# Design review of a minibinder against PTS sugar transporter subunit IIB

The starting design is a 91-residue minibinder that lays its second and third helices against PTS sugar transporter subunit IIB from Lactobacillales.

Target sequence: MKKILVMCGTGIATSTVVANRIKEYLNKQGLGNNVSISHASISEKMSSLDDYDIILSTTVVPAGIKDKVISAVPLLTGVNAEQVYQEIAKRVKEQ

Starting design: SRLAVIDAALEILREMRELAKDMPDAQEIIAKAMQGLQEKKREIENGESKDPDKDRDRIRAIHLLILDNIDQFPDLFRHQRRKLLRTMAMQ

The two are predicted to dock like this:
Amino acid sequence: MKKILVMCGTGIATSTVVANRIKEYLNKQGLGNNVSISHASISEKMSSLDDYDIILSTTVVPAGIKDKVISAVPLLTGVNAEQVYQEIAKRVKEQ
Amino acid sequence: SRLAVIDAALEILREMRELAKDMPDAQEIIAKAMQGLQEKKREIENGESKDPDKDRDRIRAIHLLILDNIDQFPDLFRHQRRKLLRTMAMQ
């Protein structure tokens, strides 16, 4: 079971859209039962990032965590979204 | 119309780009939002869009992305926030 976190600035709507799109993609790949997807604001989860296997953000993140976080921006814009979906699926399949 | 909503959002983003000219991470998100709207605009104008509800969903997702990032800098983008919310309500 892989734990996915989608972080947002303030909006439950952006993280909900992203979470739903990720779940839909993983279901089509046959991976939907291998994941748990949570969404929260950055401020709520900054101290808990190590609890998650895959971390995405819809907003700017502090420089100290950029290497831990995948941008969810393509999943909202529709531009280059497939690259992000494929990276998520790859990480879900690891170990 | 969907094109009018797109054009209004692009103008807001151009204003934001100027206000955030010294903020490279914000510039990147603004550019990606503009690219998404410009691609959808071209699809609609070229007759390549087949589902207006999916167009509205993509446009709304981009508005939500912009709003989420605006709210991290509320004093800088206060005017643009109001304009964006009005544009979203038109859809």

Helix 3 supplies most of the interface. Binder Asp68 hydrogen-bonds to the target's Gly9 to Gly11 loop, Thr14 and Thr58, while binder Asn69 bonds to the backbone of target Thr58 and Val60. Binder Ala61, Ile62 and Leu65 cover target Val73, Leu76 and Thr77. From helix 2, binder Asp25 and Ile29 meet target Val60. Below, residues belong to the binder unless marked as the target's.

All structures and outcomes here are computed predictions, not measurements.

1. The mutation under evaluation is p.Gln38Glu, and the mutant is predicted to bind about as tightly as the starting design. Neither side chain at this helix 2 position keeps a contact with the target, so the new charge has no evident partner. Asp68 loses its bond to the backbone of target Gly11 at no apparent cost. The starting design stays.

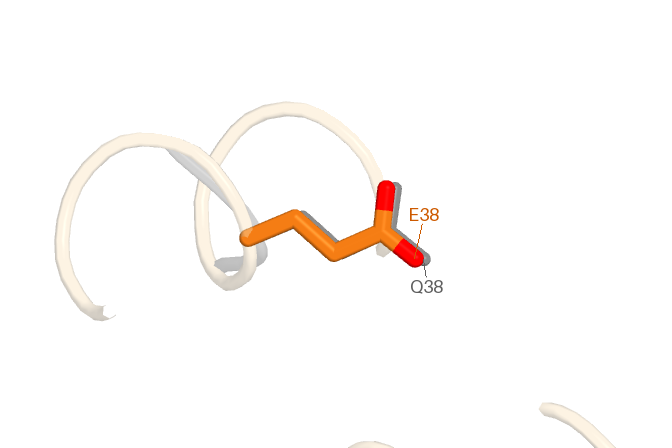
Close-up of p.Gln38Glu, with the old side chain gray and the new one orange; target residues, otherwise blue, are too distant to appear. In every panel, a dashed line is a polar contact in that particular model; the discussion ignores those that don't recur across predictions.

2. With p.Asp25Tyr/p.Leu65Glu, the binder is predicted to hold the target far less firmly. Asp25 had formed a salt bridge with target Lys66, and Leu65 had rested against target Val73 and Leu76. The mutant cannot be placed reliably, so its contacts are unknown. Burying a carboxylate on that hydrophobic patch is a plausible cause, but the two mutations are not separated.

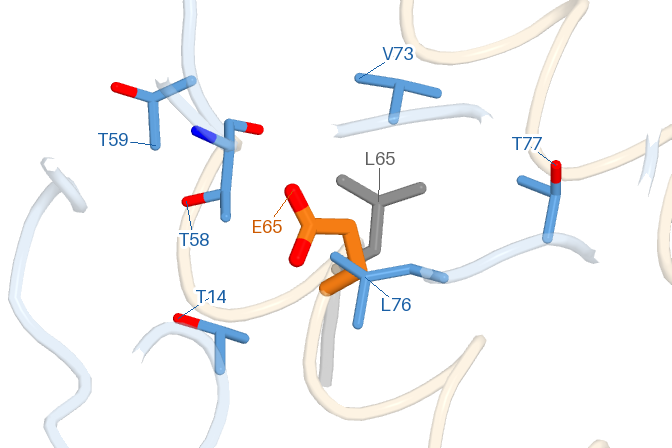
The p.Leu65Glu mutation, overlaid on the earlier design's pose, near target Val73, Leu76 and Thr77.

3. The predicted effect of p.Ile62Leu/p.Asp68Glu on binding, judged against the best design so far, is a large reduction. Leu62 still meets target Thr77. Glu68 keeps hydrogen bonds to target Gly9, Thr14 and Thr58 but lacks those to target Thr10 and Gly11. Nearby, Arg58 and Ala61 lose their packing against target Gly78 and Leu76, respectively. Either mutation could be responsible.

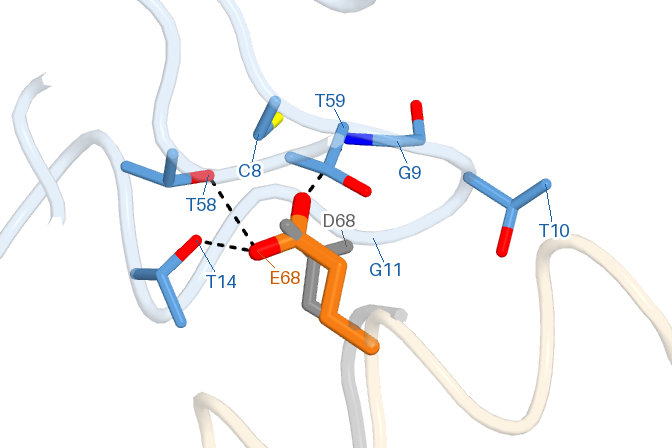
The p.Asp68Glu mutation beside target Cys8 to Gly11, Thr14 and Thr58.

4. What p.Asp68Glu/p.Phe73Tyr does to predicted binding is strengthen it, and this becomes the best design so far. The longer acid trades aspartate's loop bonds for bonds to the backbone of target Ala13 and Thr14, at the start of a helix, where amide groups generally suit a carboxylate. Loop residue 73 has no lasting target contact before or after. Neither mutation can be credited alone, though the contrast with mutant 3 casts suspicion on Leu62.

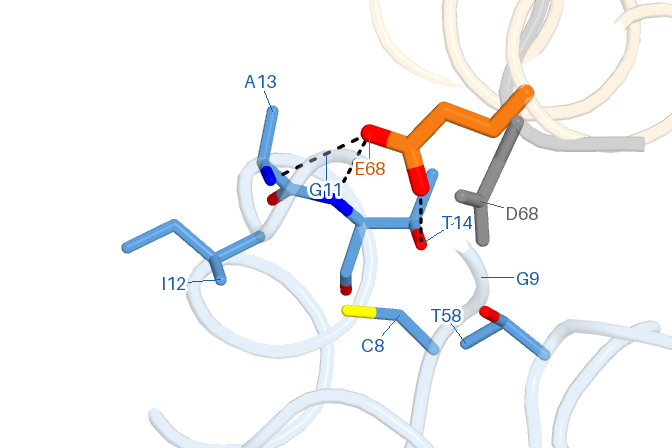
The p.Asp68Glu mutation beside target Gly11, Ala13 and Thr14.

5. In a word, the prediction for p.Gln35Lys is neutral. Lysine lies against target Val79 as glutamine did, which suggests that the hydrocarbon part of the side chain matters more than its tip. Asn69 and Gln72 gain hydrogen bonds to target Thr59 without evident benefit, and Gln35 stays.

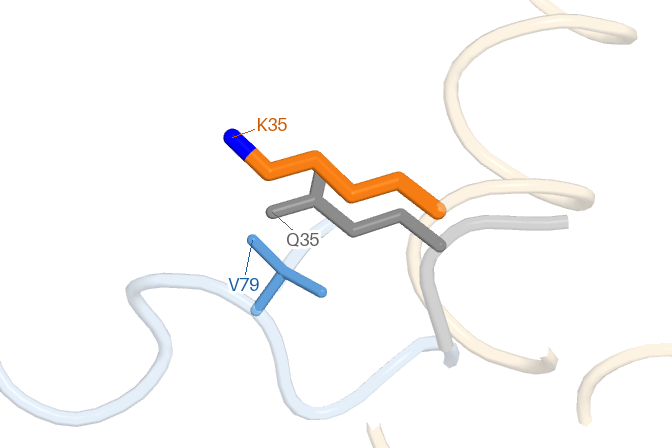
The p.Gln35Lys mutation next to target Val79.

6. The summary for p.Glu68Tyr is a large predicted setback. The ring touches target Gly11 and Ala13 but makes none of glutamate's hydrogen bonds to target Ala13 and Thr14. Leu64 also comes away from target Ala13. A bulky, neutral ring appears to be a poor substitute for the acid in this polar site.

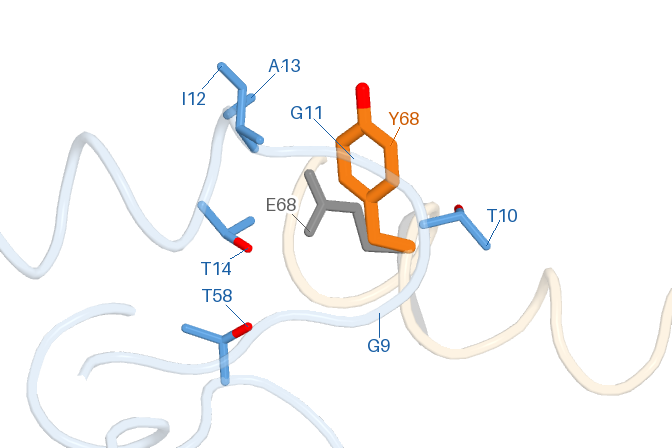
The p.Glu68Tyr mutation with target Gly9 to Thr14.

7. Under evaluation is p.Arg58Lys/p.Asp71Glu, and the result is a far looser predicted binder than the best design so far. Lys58 replaces arginine's packing against target Thr77 and Gly78 with a bond to the backbone of target Thr77, while Glu71 preserves a bond to target Thr10. Glu68 shifts its backbone bonding from target Ala13 and Thr14 to target Gly9. The lost packing or this shift may contribute, but neither mutation is isolated.

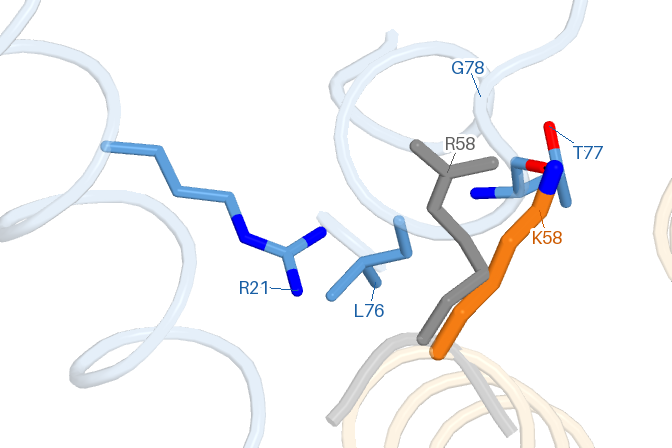
The p.Arg58Lys mutation near target Arg21, Thr77 and Gly78.

8. With p.Ile62Thr, the binder is expected to hold the target much less firmly. Isoleucine on helix 3 sat against target Thr77, whereas the smaller, more polar threonine only grazes target Leu76 and Thr77. Ala61 gains a contact with target Leu76, which does not compensate. The likely cost is lost hydrophobic filling at position 62.

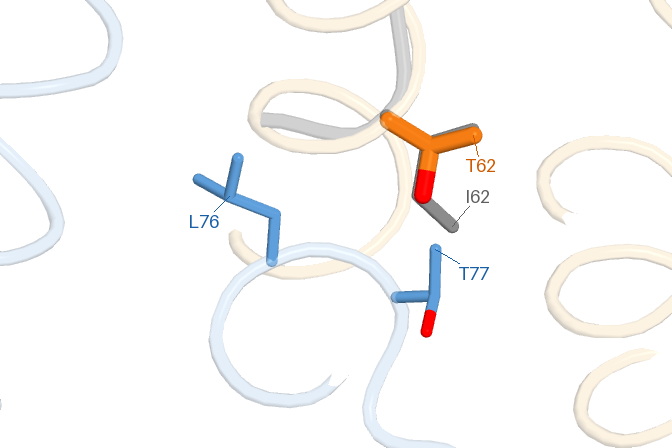
The p.Ile62Thr mutation facing target Leu76 and Thr77.

9. The computed effect of p.Arg58Tyr on binding is a reduction. Tyrosine removes a positive charge from beside target Arg21 and bonds to the backbone of target Thr77, but gives up the contact with target Gly78. Further along the helix, Glu68 and Asn69 lose bonds to the target backbone. The ring may shift helix 3 enough to outweigh the contacts that Asp25 and Ile29 gain.

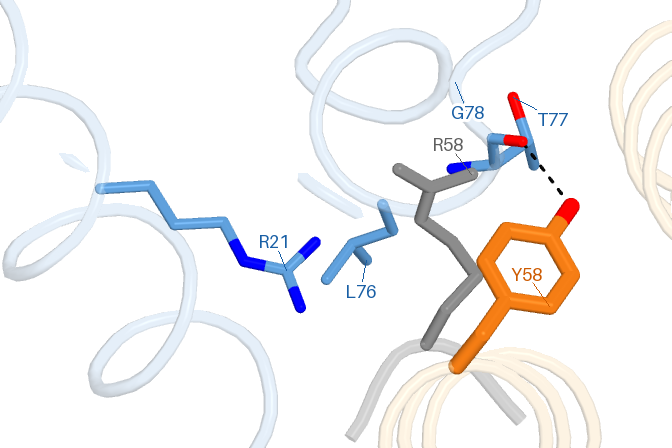
The p.Arg58Tyr mutation near target Arg21, Thr77 and Gly78.

10. What p.Asp25Trp does to modelled binding is leave it about as it is. The large indole on helix 2 reaches target Thr59 as well as target Val60, while Asp71 loses its bond to target Thr10. Asp25 is kept. Tolerance of an aromatic ring here points toward Glu65 as the trouble in mutant 2.

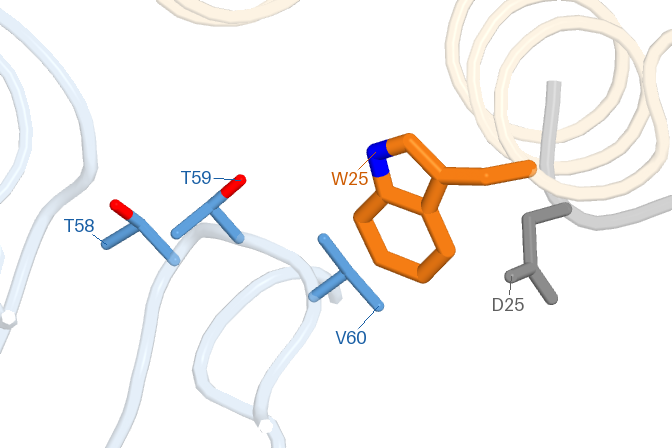
The p.Asp25Trp mutation beside target Thr58, Thr59 and Val60.

11. Summed up in a word, p.Gln72Val is predicted to be neutral. Glutamine only brushes target Val60 in this design, and valine makes no persistent contact, so there seems to be little to lose at this end of helix 3. Gln72 stays.

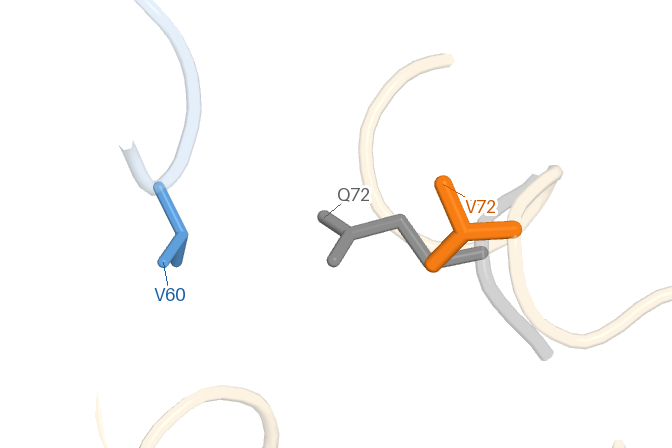
The p.Gln72Val mutation near target Val60.

12. For p.Glu68His, the summary is a large setback in predicted binding. Histidine settles along the target loop and bonds to the backbone of target Gly9 and Thr10, giving up glutamate's bonds to target Ala13 and Thr14. Its contacts look reasonable, so, as with tyrosine, the missing negative charge is the likelier explanation.

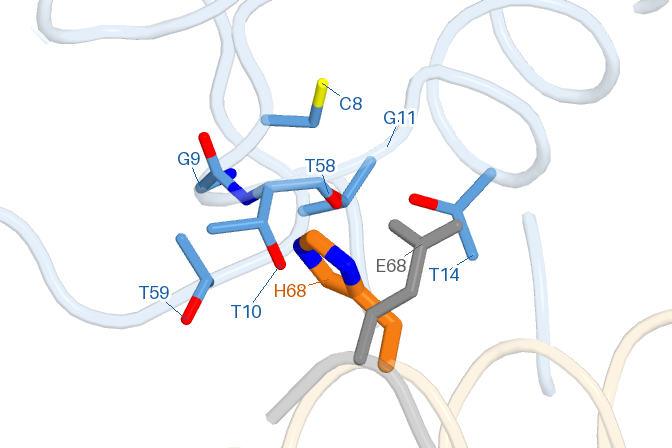
The p.Glu68His mutation with target Cys8 to Gly11 and Thr14.

13. The mutation evaluated is p.Ala61Leu, and the mutant is modelled to bind about as tightly as the best design so far. Alanine only skims target Val17, Arg21 and Leu76, whereas leucine sits against target Val17. Helix 2 also gains contacts, but Arg58 leaves target Gly78 and Leu64 leaves target Ala13. The gains and losses may cancel, and Ala61 is retained.

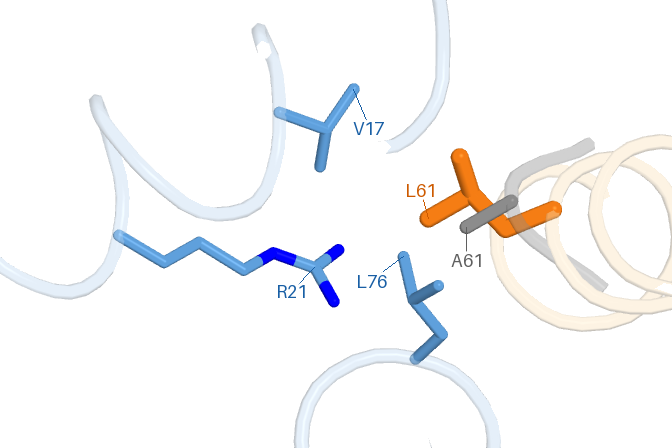
The p.Ala61Leu mutation facing target Val17, Arg21 and Leu76.

14. With p.Gln35Leu, the binder is predicted to hold the target about as firmly as before. Leucine keeps the contact with target Val79, and Glu39 joins it there. Polar, charged and hydrophobic side chains have now fared alike at position 35, which suggests an undemanding contact. Gln35 remains.

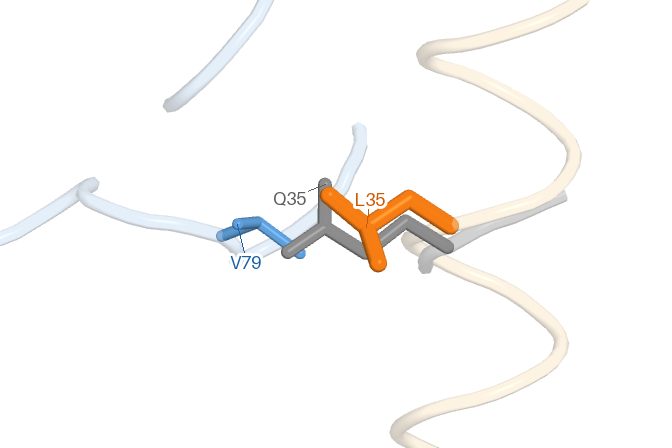
The p.Gln35Leu mutation next to target Val79.

15. The predicted effect of p.Ala33Ser, judged against the best design so far, is neutral. Alanine on helix 2 has no regular contact with the target, and serine only just reaches target Thr77. The added hydroxyl finds no hydrogen bond across the interface and is not carried forward.

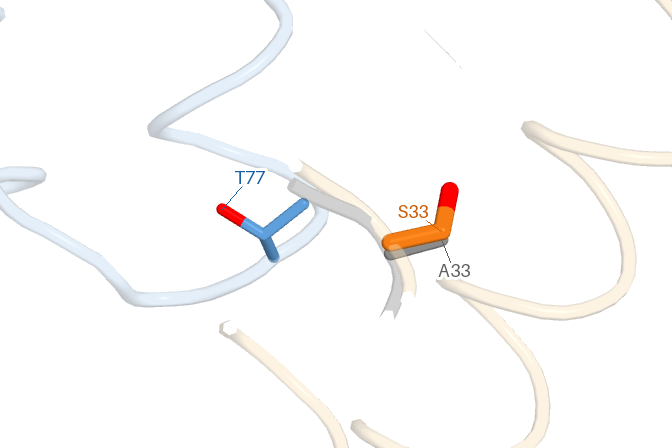
The p.Ala33Ser mutation near target Thr77.

16. What p.Asn69Leu does to predicted binding is strengthen it, and it joins Glu68 and Tyr73 in the best design so far. Asparagine bonded to the backbone of target Thr58 and lay against target Thr59, while leucine only lightly touches target Thr59 and Val60. Those contacts do not explain the gain. The binder may sit better overall, since Ile29 now meets the same two residues, Asp25 regains its salt bridge with target Lys66, and Arg58 is no longer close to the like charge of target Arg21.

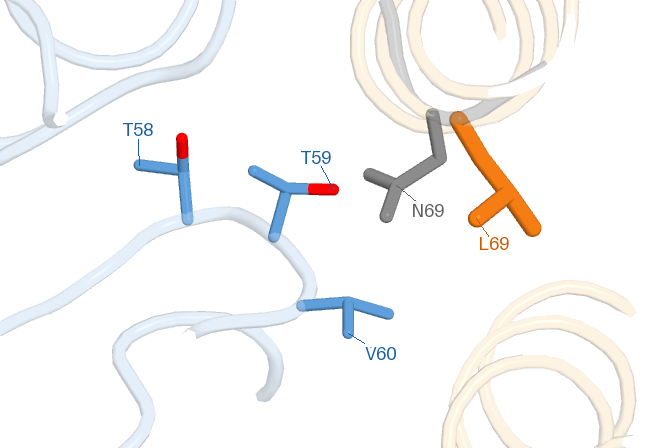
The p.Asn69Leu mutation beside target Thr58, Thr59 and Val60.

17. In short, the prediction for p.Glu68Lys/p.Gln72Asn is far worse. Glu68 had been bonding to target Gly9, Thr14 and Thr58, and lysine bonds instead to the backbone of target Thr10 and Gly11. Asn72 keeps glutamine's bond to target Thr59 but loses the one to the backbone of target Val60. Charge reversal is the main suspect given the other results at position 68, although Asn72 may contribute.

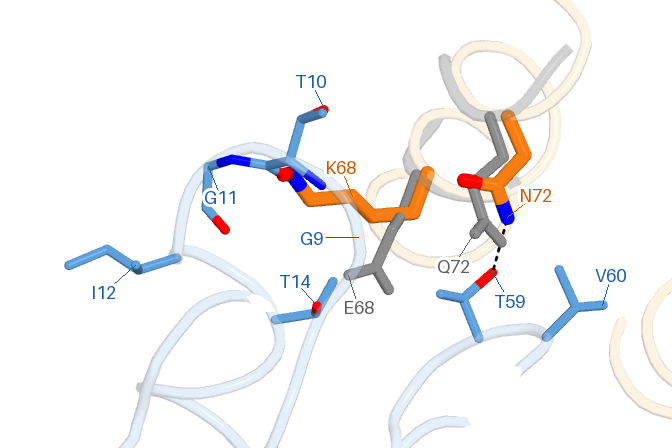
The p.Glu68Lys/p.Gln72Asn mutations with target Thr10, Gly11, Thr14, Thr59 and Val60.

18. The summary for p.Arg58Gln is a neutral change in predicted binding. Glutamine keeps the bond to the backbone of target Thr77 and adds bonds to target Arg21 and the backbone of target Leu76. Its packing against target Gly78 is lost, as is that of Ala61 against target Leu76. A positive charge seems unnecessary here, but Arg58 stays.

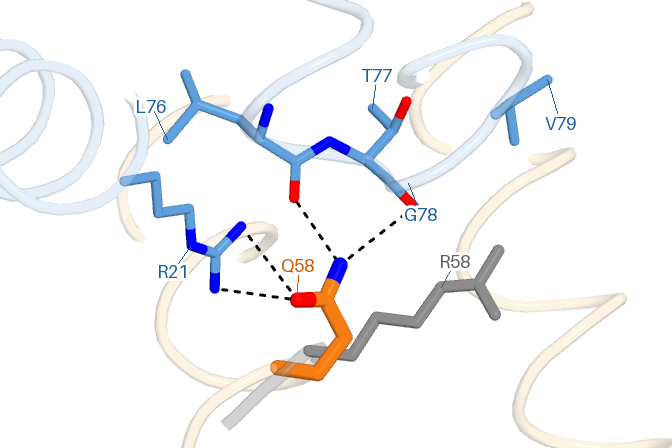
The p.Arg58Gln mutation near target Arg21 and Leu76 to Val79.

19. Under evaluation is p.Leu69Trp, and the result is a looser predicted binder than the best design so far. Tryptophan makes fuller contact with target Thr59 and Val60 than leucine does, but Ile29 loses both, and Glu68 no longer packs against target Thr58. The indole probably wins its place by crowding out its neighbours.

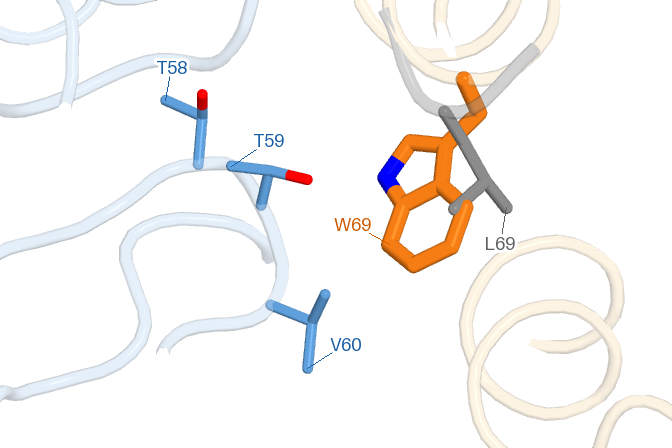
The p.Leu69Trp mutation beside target Thr58, Thr59 and Val60.

The best design overall is mutant 16, which carries p.Asp68Glu/p.Asn69Leu/p.Phe73Tyr. It is predicted to bind far better than the starting design, and its interface is modelled with confidence.

Final design: SRLAVIDAALEILREMRELAKDMPDAQEIIAKAMQGLQEKKREIENGESKDPDKDRDRIRAIHLLILELIDQYPDLFRHQRRKLLRTMAMQ

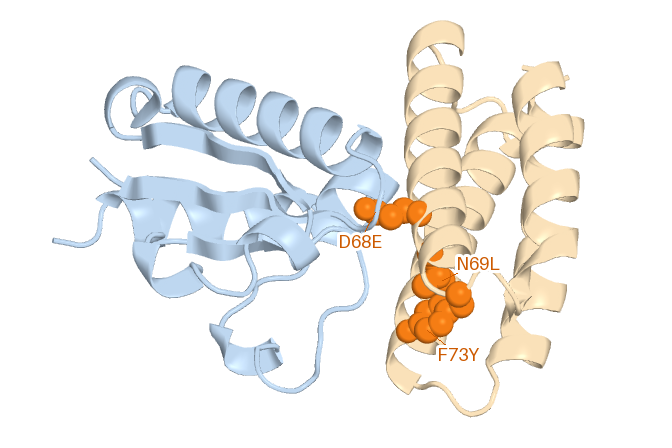
The final complex, with the target pale blue, the binder pale orange and the side chains changed by p.Asp68Glu/p.Asn69Leu/p.Phe73Tyr as orange spheres.

The predictions favor an acid at binder position 68, where glutamate ends up hydrogen-bonded to target Gly9, Thr14 and Thr58. Every mutant lacking that acid fares far worse. They also favor hydrophobic cover over target Val73, Leu76 and Thr77, with direct evidence for Ile62 and only a double mutant supporting Leu65. At position 69, leucine is preferred to both asparagine and tryptophan, perhaps because a medium hydrophobe lets Ile29 share target Thr59 and Val60. Position 58 accepts arginine or glutamine, both flexible hydrogen-bond donors. Tyr73 is carried along, but its own contribution is unknown.

The single mutations tried at positions 25, 33, 35, 38, 61 and 72 change predicted binding little. The predictions argue against a neutral ring or positive charge at 68, a small polar residue at 62, bulky aromatics at 58 or 69 and, less certainly, leucine at 62 or an acid at 65. Extra contacts at one residue are a poor guide unless its neighbours keep theirs.